The surface this antibody Fv covers is an almost entirely helical patch on a DUF721 domain-containing protein from Acidobacteriota. Two stretches of the target chain come together to form it, mixing aromatic and aliphatic side chains with polar and charged ones. The structures and binding outcomes described here all come from computation, and none has been measured.

The target sequence is: MASALRRARAGEGPVLAWPLACGSTVAERTRAVDFAQGVLRVEVPDVGWRKELQSFAPQYLAVINRYVGESVKRIEFILAGQQLADRADKNGRSTRV

The starting antibody is: VH: DVQLQESGPGLVKPSQSLSLTCSVTGYSVSKIYVWNWIRQFPGNKLEWMGYIFSSGFIDYNPSLKNRVSITRDTSKNQFFLKLNSVTAEDTARYYCTRREYGKAYWGQGTLVTVSA VL: DIVMTQSQKFMSTSVGDRVSITCKASQNVEKYLAWYQQKPGQSPKLLIYSASDRYTGVPDRFTGSGSGTDFTLTINNMKSEDLADYFCQQWYGIPYTFGAGTKLELK

Predicted starting complex, target first:
């Protein structure tokens, strides 16, 4: 995993670093979906998860930046479906299953 | 709930190391937390020394340079502070703490005096 | 380091008063700001986390407000048991830092 992070394309490193930073328990319920302009976006299942993870965002940020340099400025935790709506504006439509 | 208890020598000589143990009892369902060491100097100034994050990552206060180390033994529910090359300026009450979302647990603190 | 400034070291007050304790961060800490109460011989106790969220069991006369750099702890209807030291603390950035404290005392 560390070697893959060092070889990742620009912009992919923070997304790949998220599971390492948050640990397996959190990684099973979340998904890093996007990194742009210093903001890592992470999809979370509900408001309770968002509040809890937001409280620890500084710690997660410190860990991620250890892997990818100081490229991540902020982590944005979004409810499931919110990122899909934003990406639909860019890509036309989203699909859901 | 979680209970924390600090233990270790109350008196340490200059240039030696201080070593403290935080013993943890009780239970919390929270899976995301930090274990901190925080000290309070005479005059009440509080200083964060470092933490172990629940993911296993550790960060230190840069002002302590390479003098501080924090470790844990999960089988004994303990975590430890070592501070090397102490001086009288390290005299303080040392607390171990656990922070979870919306909760903070503090031990009672243990006074460490650095004196010849 | 992010410097947390509590400009009033001491505040004189009376029972029943509304008291506001300020804390200013040297840079944006968003809402990663906690308020602690400490009475003599005791460990600090959490009052407010995330700038405005009251810890369980804390009376609703304690209110936290602010974000970014300017934060306020307000005690409405001050009571004698509220005489204590009050510290702000940020966890936005390493090292996590505390204000120097504000001591409430009776007039």
């Amino acid at each position: 995993m560390a070697s893959a992070l060092r070889r990742a394309r620009a912009g992919e490193g923070p997304v790949l670093a998220w599971p390492l930073a948050c640990g397996s328990t959190v990684a099973e319920r979340t998904r890093a979906v996007d990194f742009a302009q210093g903001v890592l976006r992470v999809e979370v299942p509900d408001v309770g998860w968002r509040k809890e993870l937001q409280s620890f965002a500084p710690q997660y940020l410190a860990v991620i930046n250890r892997y990818v340099g100081e490229s991540v400025k902020r982590i944005e935790f979004i409810l499931a479906g919110q990122q899909l709506a934003d990406r639909a504006d860019k890509n036309g439509r989203s699909t859901r299953v | 709930d979680v209970q924390l208890q600090e233990s270790g020598p109350g008196l340490v000589k200059p240039s030696q190391s201080l070593s403290l143990t935080c013993s943890v009892t009780g239970y919390s369902v929270s899976k995301i937390y930090v274990w901190n060491w925080i000290r309070q100097f005479p005059g009440n100034k509080l200083e964060w020394m470092g933490y172990i994050f629940s993911s296993g990552f550790i960060d230190y206060n840069p002002s302590l340079k390479n003098r501080v180390s924090i470790t844990r033994d999960t089988s004994k529910n303990q975590f430890f502070l070592k501070l090397n090359s102490v001086t009288a300026e390290d005299t303080a009450r040392y607390y171990c703490t656990r922070r979870e979302y919306g909760k903070a647990y503090w031990g009672q603190g243990t006074l460490v005096t650095v004196s010849a | 380091d992010i410097v947390m400034t509590q400009s009033q070291k001491f505040m004189s007050t009376s029972v029943g008063d509304r008291v506001s304790i300020t804390c200013k961060a040297s840079q944006n800490v968003e809402k990663y700001l906690a308020w602690y109460q400490q009475k003599p011989g005791q460990s600090p106790k959490l009052l407010i986390y995330s700038a405005s969220d009251r810890y369980t069991g804390v009376p609703d006369r304690f209110t936290g407000s602010g974000s970014g750099t300017d934060f306020t702890l307000t005690i409405n209807n001050m009571k004698s048991e509220d005489l204590a030291d009050y510290f702000c603390q940020q966890w936005y950035g390493i090292p996590y830092t505390f204000g120097a404290g504000t001591k409430l005392e009776l007039k």

Numbering runs sequentially along each chain and follows no antibody scheme. Each mutant is made from the best design so far, the parent, and compared with it.

The first mutation is heavy-chain tyrosine 51 to alanine, in CDR-H2, where the ring lies against the target's Gln59. The result is a large predicted loss. The mutant cannot be placed reliably on the target, perhaps because a methyl group leaves a hollow where the ring supported the glutamine and the surrounding loops.

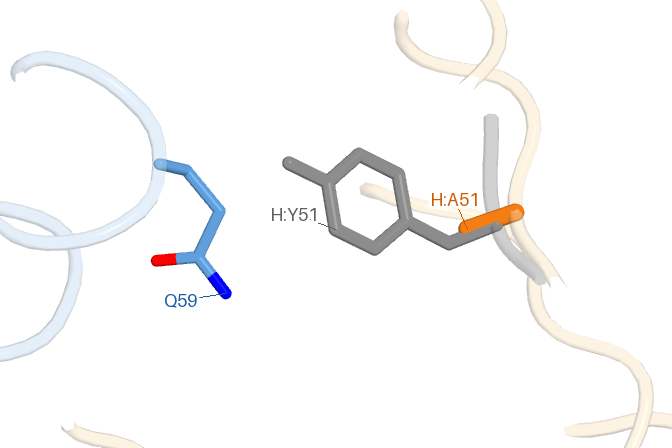
Heavy-chain tyrosine 51 to alanine beside target Gln59, overlaid on the parent's pose, with the old side chain gray, the new one orange and target residues blue. Each close-up shows one of several predicted models, with close polar atoms joined by dashes; a bond that most other predictions lack is treated as absent in the text.

Heavy-chain valine 34 to arginine alters a CDR-H1 residue that also touches target Gln59. This mutant is a far poorer predicted binder, with no dependable binding geometry. A long, charged side chain probably cannot fit into a space suited to a compact, nonpolar one.

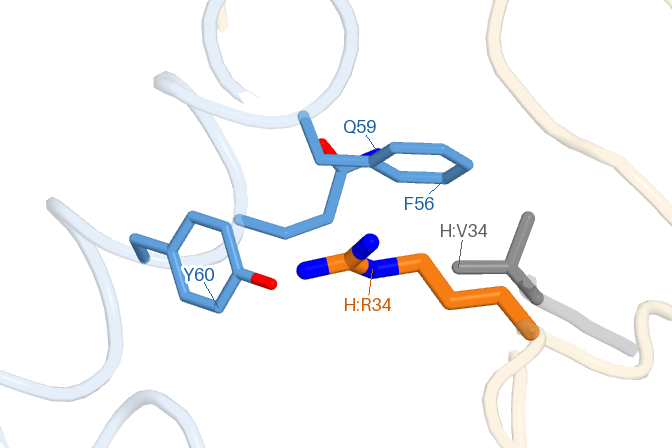
Heavy-chain valine 34 to arginine, overlaid on the parent's pose, with target Phe56, Gln59 and Tyr60.

In CDR-H3, heavy-chain arginine 99 to histidine replaces a side chain resting on target Phe56. The change is expected to hurt badly, and the arrangement of the complex becomes uncertain. Arginine can lay its long stem and flat, charged tip along an aromatic ring, and histidine may lack the reach to do likewise.

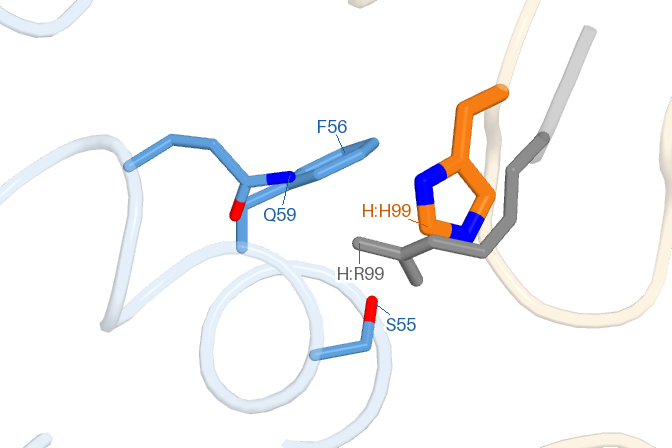
Heavy-chain arginine 99 to histidine, with target Ser55, Phe56 and Gln59.

Light-chain tyrosine 92 to leucine changes a CDR-L3 residue that only grazes target Pro58. A large predicted loss follows, and no convincing complex emerges. So faint a contact does not explain this, though the tyrosine might help shape the loop that presents neighboring light-chain Trp91 to the target.

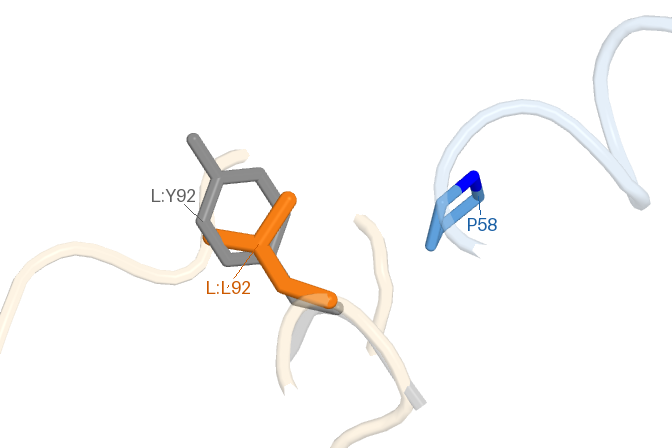
Light-chain tyrosine 92 to leucine near target Pro58.

Heavy-chain lysine 31 to leucine falls in CDR-H1, where the lysine leans on target Thr25. The mutant is a better predicted binder and becomes the parent. Leucine keeps the Thr25 contact and also reaches target Trp49. The likely benefit is a nonpolar side chain on a partly hydrophobic surface, where the charge of lysine would be costly to shield from water.

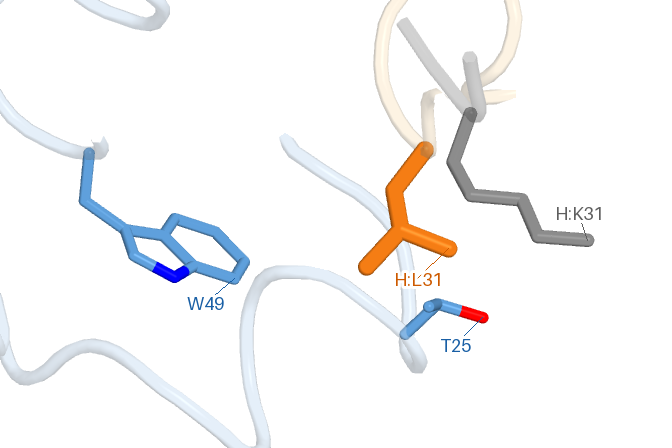
Heavy-chain lysine 31 to leucine, with target Thr25 and Trp49.

Heavy-chain leucine 31 to valine shortens the side chain now touching target Thr25 and Trp49. Predicted binding is essentially unchanged, and the parent keeps leucine. Valine holds on to Thr25 alone, which suggests that nonpolar character matters more here than reaching the tryptophan.

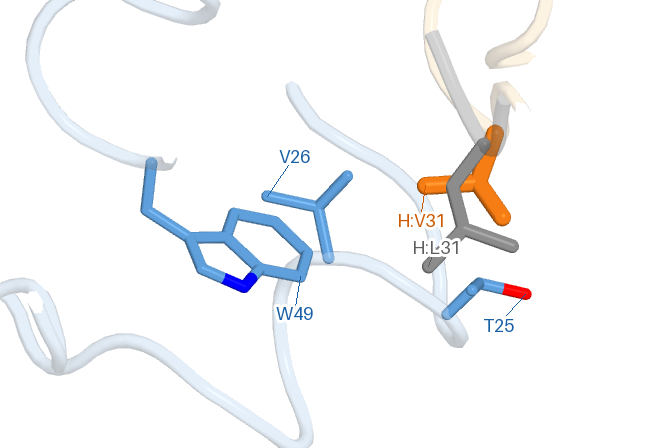
Heavy-chain leucine 31 to valine, with target Thr25, Val26 and Trp49.

Heavy-chain leucine 31 to serine puts a small polar group in the same spot against target Thr25 and Trp49. This is a predicted loss. Serine touches only Thr25, and heavy-chain Ser55 leaves target Cys22, although heavy-chain Val34 and Phe57 pick up target Gln59 and Ala62, respectively. Since valine gives up Trp49 without penalty, the probable cause is serine's lack of hydrophobic surface.

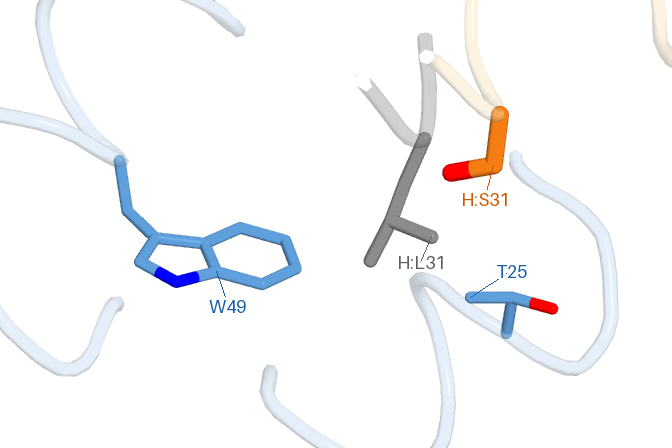
Heavy-chain leucine 31 to serine, with target Thr25 and Trp49.

In CDR-H2, heavy-chain aspartate 59 to asparagine alters the salt-bridge partner of target Arg66. The mutation is expected to hurt severely, and the antibody no longer has a well-defined position on the target. Asparagine has nearly the same shape but is neutral, so the negative charge appears to be what counts.

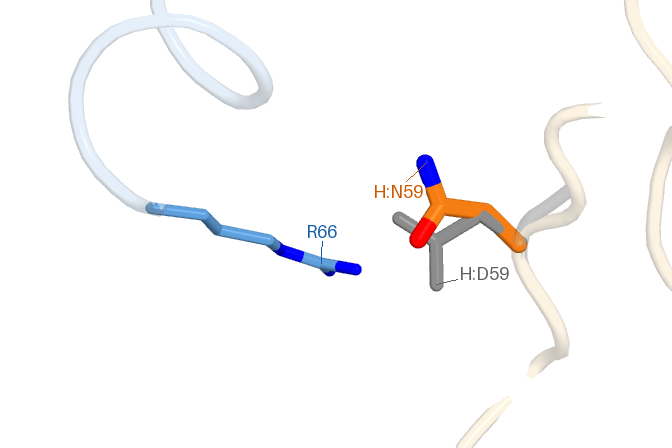
Heavy-chain aspartate 59 to asparagine, overlaid on the parent's pose, with target Arg66.

Light-chain tyrosine 32 to glutamate is a CDR-L1 mutation. In the parent, this tyrosine hydrogen bonds to both the backbone and the side chain of target Gln54 while lying over Ser55 and Pro58. The mutant is a much poorer predicted binder, and its contacts cannot be assigned with confidence. Glutamate offers no ring for the proline and ordinarily no hydrogen-bond donor, and either lack could be responsible.

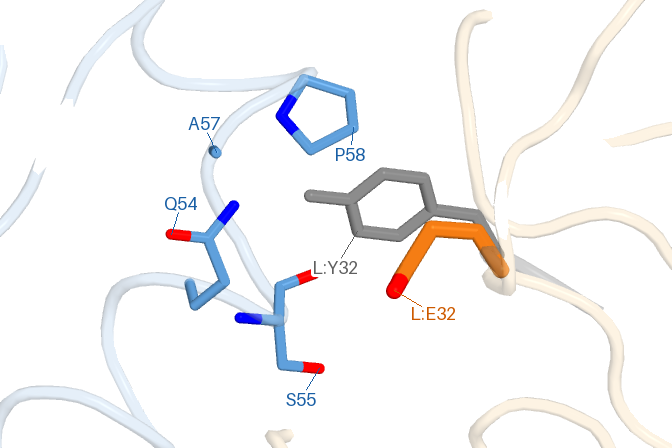
Light-chain tyrosine 32 to glutamate, overlaid on the parent's pose, with target Gln54, Ser55, Ala57 and Pro58.

Heavy-chain isoleucine 32 to glycine removes a CDR-H1 side chain that sits among target Val26, Glu52, Leu53 and Phe56. The predicted loss is large, with no settled way of docking. Glycine presumably leaves this mostly hydrophobic site empty and may loosen the loop as well.

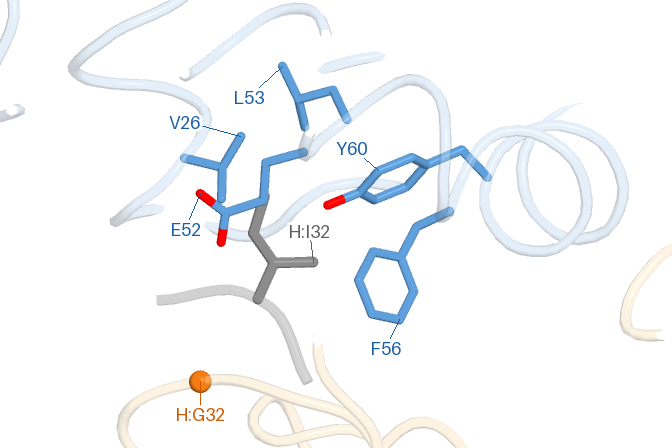
Heavy-chain isoleucine 32 to glycine, overlaid on the parent's pose, with target Val26, Glu52, Leu53, Phe56 and Tyr60.

Next door, heavy-chain tyrosine 33 to glutamate replaces a ring that just brushes target Phe56. This one is expected to hurt. Glutamate brushes Phe56 too, while heavy-chain Val34 gains contact with target Gln59 and heavy-chain Ser55 loses target Cys22. The direct contact explains little, so the tyrosine may act by supporting the loops around it.

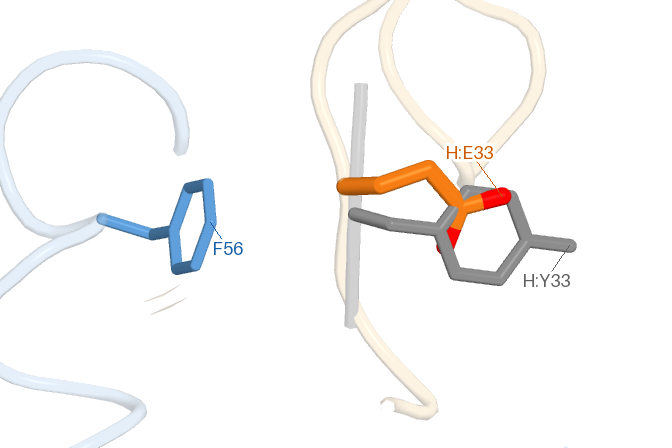
Heavy-chain tyrosine 33 to glutamate near target Phe56.

Light-chain tyrosine 32 to isoleucine puts a branched hydrocarbon in place of the ring that bonds to target Gln54 and covers Ser55 and Pro58. It produces a far poorer predicted binder, for which no trustworthy complex is found. Hydrophobicity alone seems an inadequate substitute for a flat ring tipped with a hydroxyl.

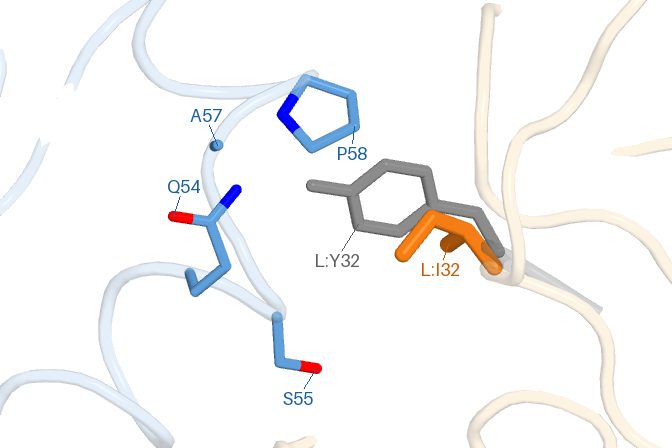
Light-chain tyrosine 32 to isoleucine, overlaid on the parent's pose, with target Gln54, Ser55, Ala57 and Pro58.

Light-chain serine 52 to threonine adds a methyl group in CDR-L2, at a residue with no consistent target contact. There is no clear predicted gain or loss, so serine stays. Threonine does not engage the target either, which probably explains why this conservative change goes unnoticed.

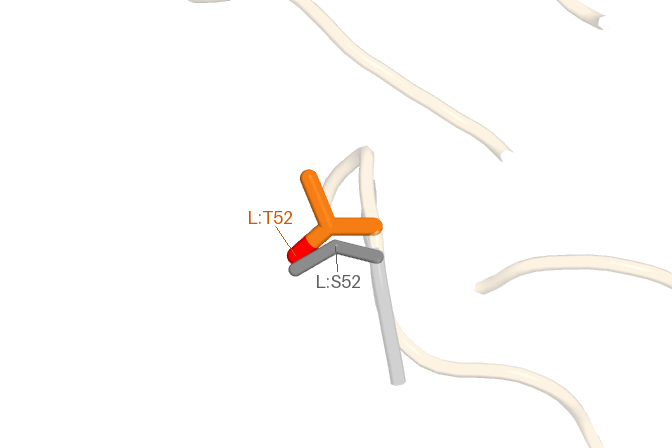
Light-chain serine 52 to threonine, with no target residue near enough to draw.

Light-chain tyrosine 32 to methionine brings a flexible side chain to the tyrosine's place beside target Gln54, Ser55 and Pro58. The outcome is a large predicted loss, and the binding mode is unresolved. With charged, branched and flexible replacements all faring badly, the site seems to need tyrosine's combination of ring and hydroxyl, although these mutants do not separate the two.

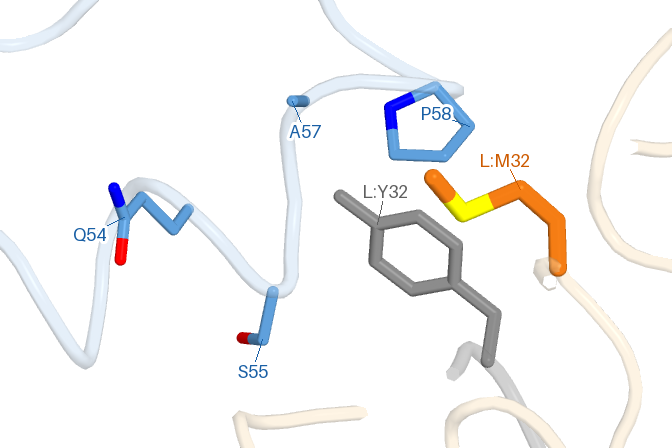
Light-chain tyrosine 32 to methionine, with target Gln54, Ser55, Ala57 and Pro58.

Heavy-chain tyrosine 101 to serine shrinks a CDR-H3 residue that spans target Lys51, Glu52 and Ser55. The mutant is a poorer predicted binder. Serine retains only the Glu52 contact, so the ring's value probably lies in covering a full turn of the helix.

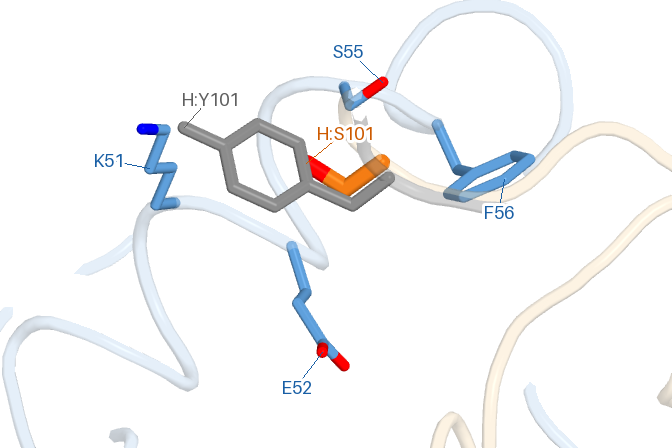
Heavy-chain tyrosine 101 to serine, with target Lys51, Glu52, Ser55 and Phe56.

In CDR-L3, light-chain tyrosine 96 to leucine replaces a residue that hydrogen bonds to target Gln59. This is a predicted gain, and it joins heavy-chain Leu31 in the new parent. Leucine itself hardly reaches Gln59, but light-chain Trp91 gains a backbone hydrogen bond to that glutamine, and heavy-chain Ile32 now meets target Trp49. The smaller side chain may let the surfaces settle together more favorably, more than repaying the lost bond.

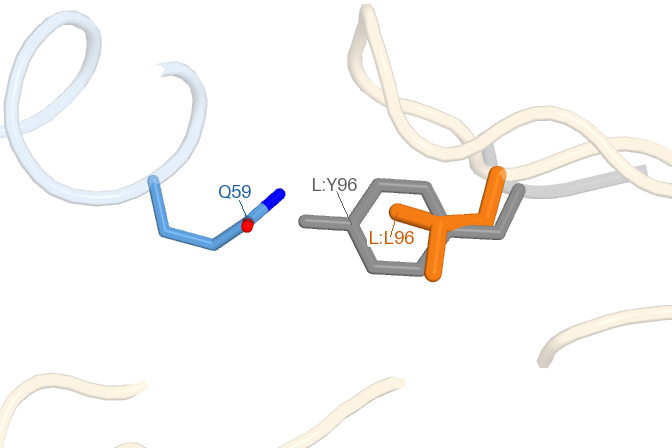
Light-chain tyrosine 96 to leucine beside target Gln59.

Heavy-chain isoleucine 32 to valine trims a carbon from the side chain now surrounded by target Val26, Trp49, Glu52, Leu53 and Phe56. It is expected neither to help nor to hurt appreciably, and isoleucine is retained. Valine keeps Leu53 and Phe56, gives up Val26 and Trp49, and adds target Tyr60 and a backbone hydrogen bond to Glu52. Heavy-chain Leu31 also forms a backbone bond to Glu52 while leaving target Thr25. The loop apparently adjusts to a slightly smaller hydrophobic residue, trading some contacts for others.

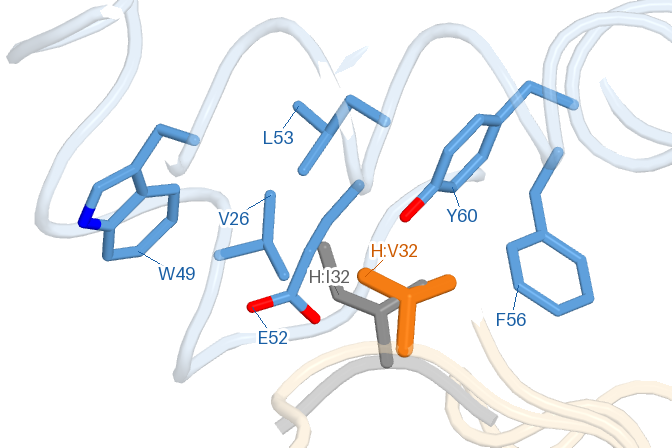
Heavy-chain isoleucine 32 to valine, with target Val26, Trp49, Glu52, Leu53, Phe56 and Tyr60.

Heavy-chain aspartate 59 to asparagine returns, now in the parent carrying light-chain Leu96, where the aspartate still pairs with target Arg66. Again the predicted loss is large. The antibody shifts on the target, asparagine finds no lasting partner, and heavy-chain Ile32 loses target Trp49. The same result in two parents strengthens the inference that the salt bridge helps fix the antibody's position.

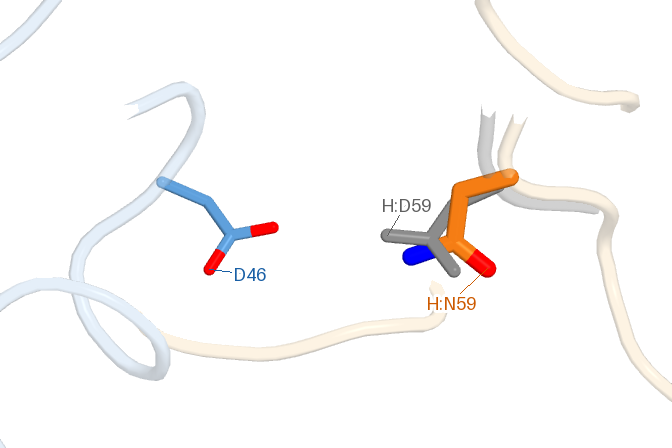
Heavy-chain aspartate 59 to asparagine, with the parent overlaid on the mutant's pose and target Asp46 drawn.

The best design overall carries heavy-chain lysine 31 to leucine and light-chain tyrosine 96 to leucine. It is a far better predicted binder than the starting antibody, and its interface is modelled with confidence.

Its sequence is: VH: DVQLQESGPGLVKPSQSLSLTCSVTGYSVSLIYVWNWIRQFPGNKLEWMGYIFSSGFIDYNPSLKNRVSITRDTSKNQFFLKLNSVTAEDTARYYCTRREYGKAYWGQGTLVTVSA VL: DIVMTQSQKFMSTSVGDRVSITCKASQNVEKYLAWYQQKPGQSPKLLIYSASDRYTGVPDRFTGSGSGTDFTLTINNMKSEDLADYFCQQWYGIPLTFGAGTKLELK

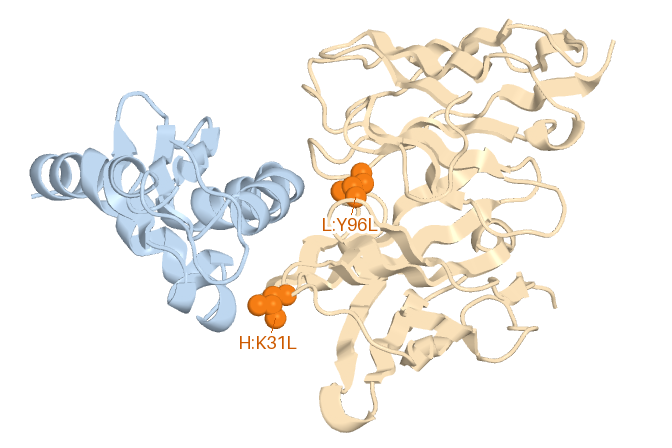
The final complex, with the target pale blue, the antibody pale orange, and heavy-chain Leu31 and light-chain Leu96 as orange spheres.

Against this target, the predictions favor nonpolar side chains at heavy-chain positions 31 and 32: leucine or valine beside target Thr25, then isoleucine or valine against target Leu53 and Phe56. Around target Phe56 and Gln59, they favor keeping the compact Val34, aromatic Tyr51 and long Arg99 of the heavy chain. Farther out, they call for a negative charge at heavy-chain 59 facing target Arg66, and for tyrosines at light-chain 32 and heavy-chain 101 to cover the helical surface. At light-chain 96, leucine is preferred to tyrosine despite making less direct contact. Heavy-chain Phe53 and Phe57 and light-chain Trp91 also line the modelled interface, though no mutant tests them.

The changes the predictions disfavor are neutralizing the aspartate opposite Arg66, stripping the side chain from heavy-chain 32, placing lysine or serine at heavy-chain 31, and crowding heavy-chain 34 with arginine. They also favor leaving heavy-chain Tyr33 and light-chain Tyr92 in place, since even rings that scarcely meet the target may hold the binding loops in shape.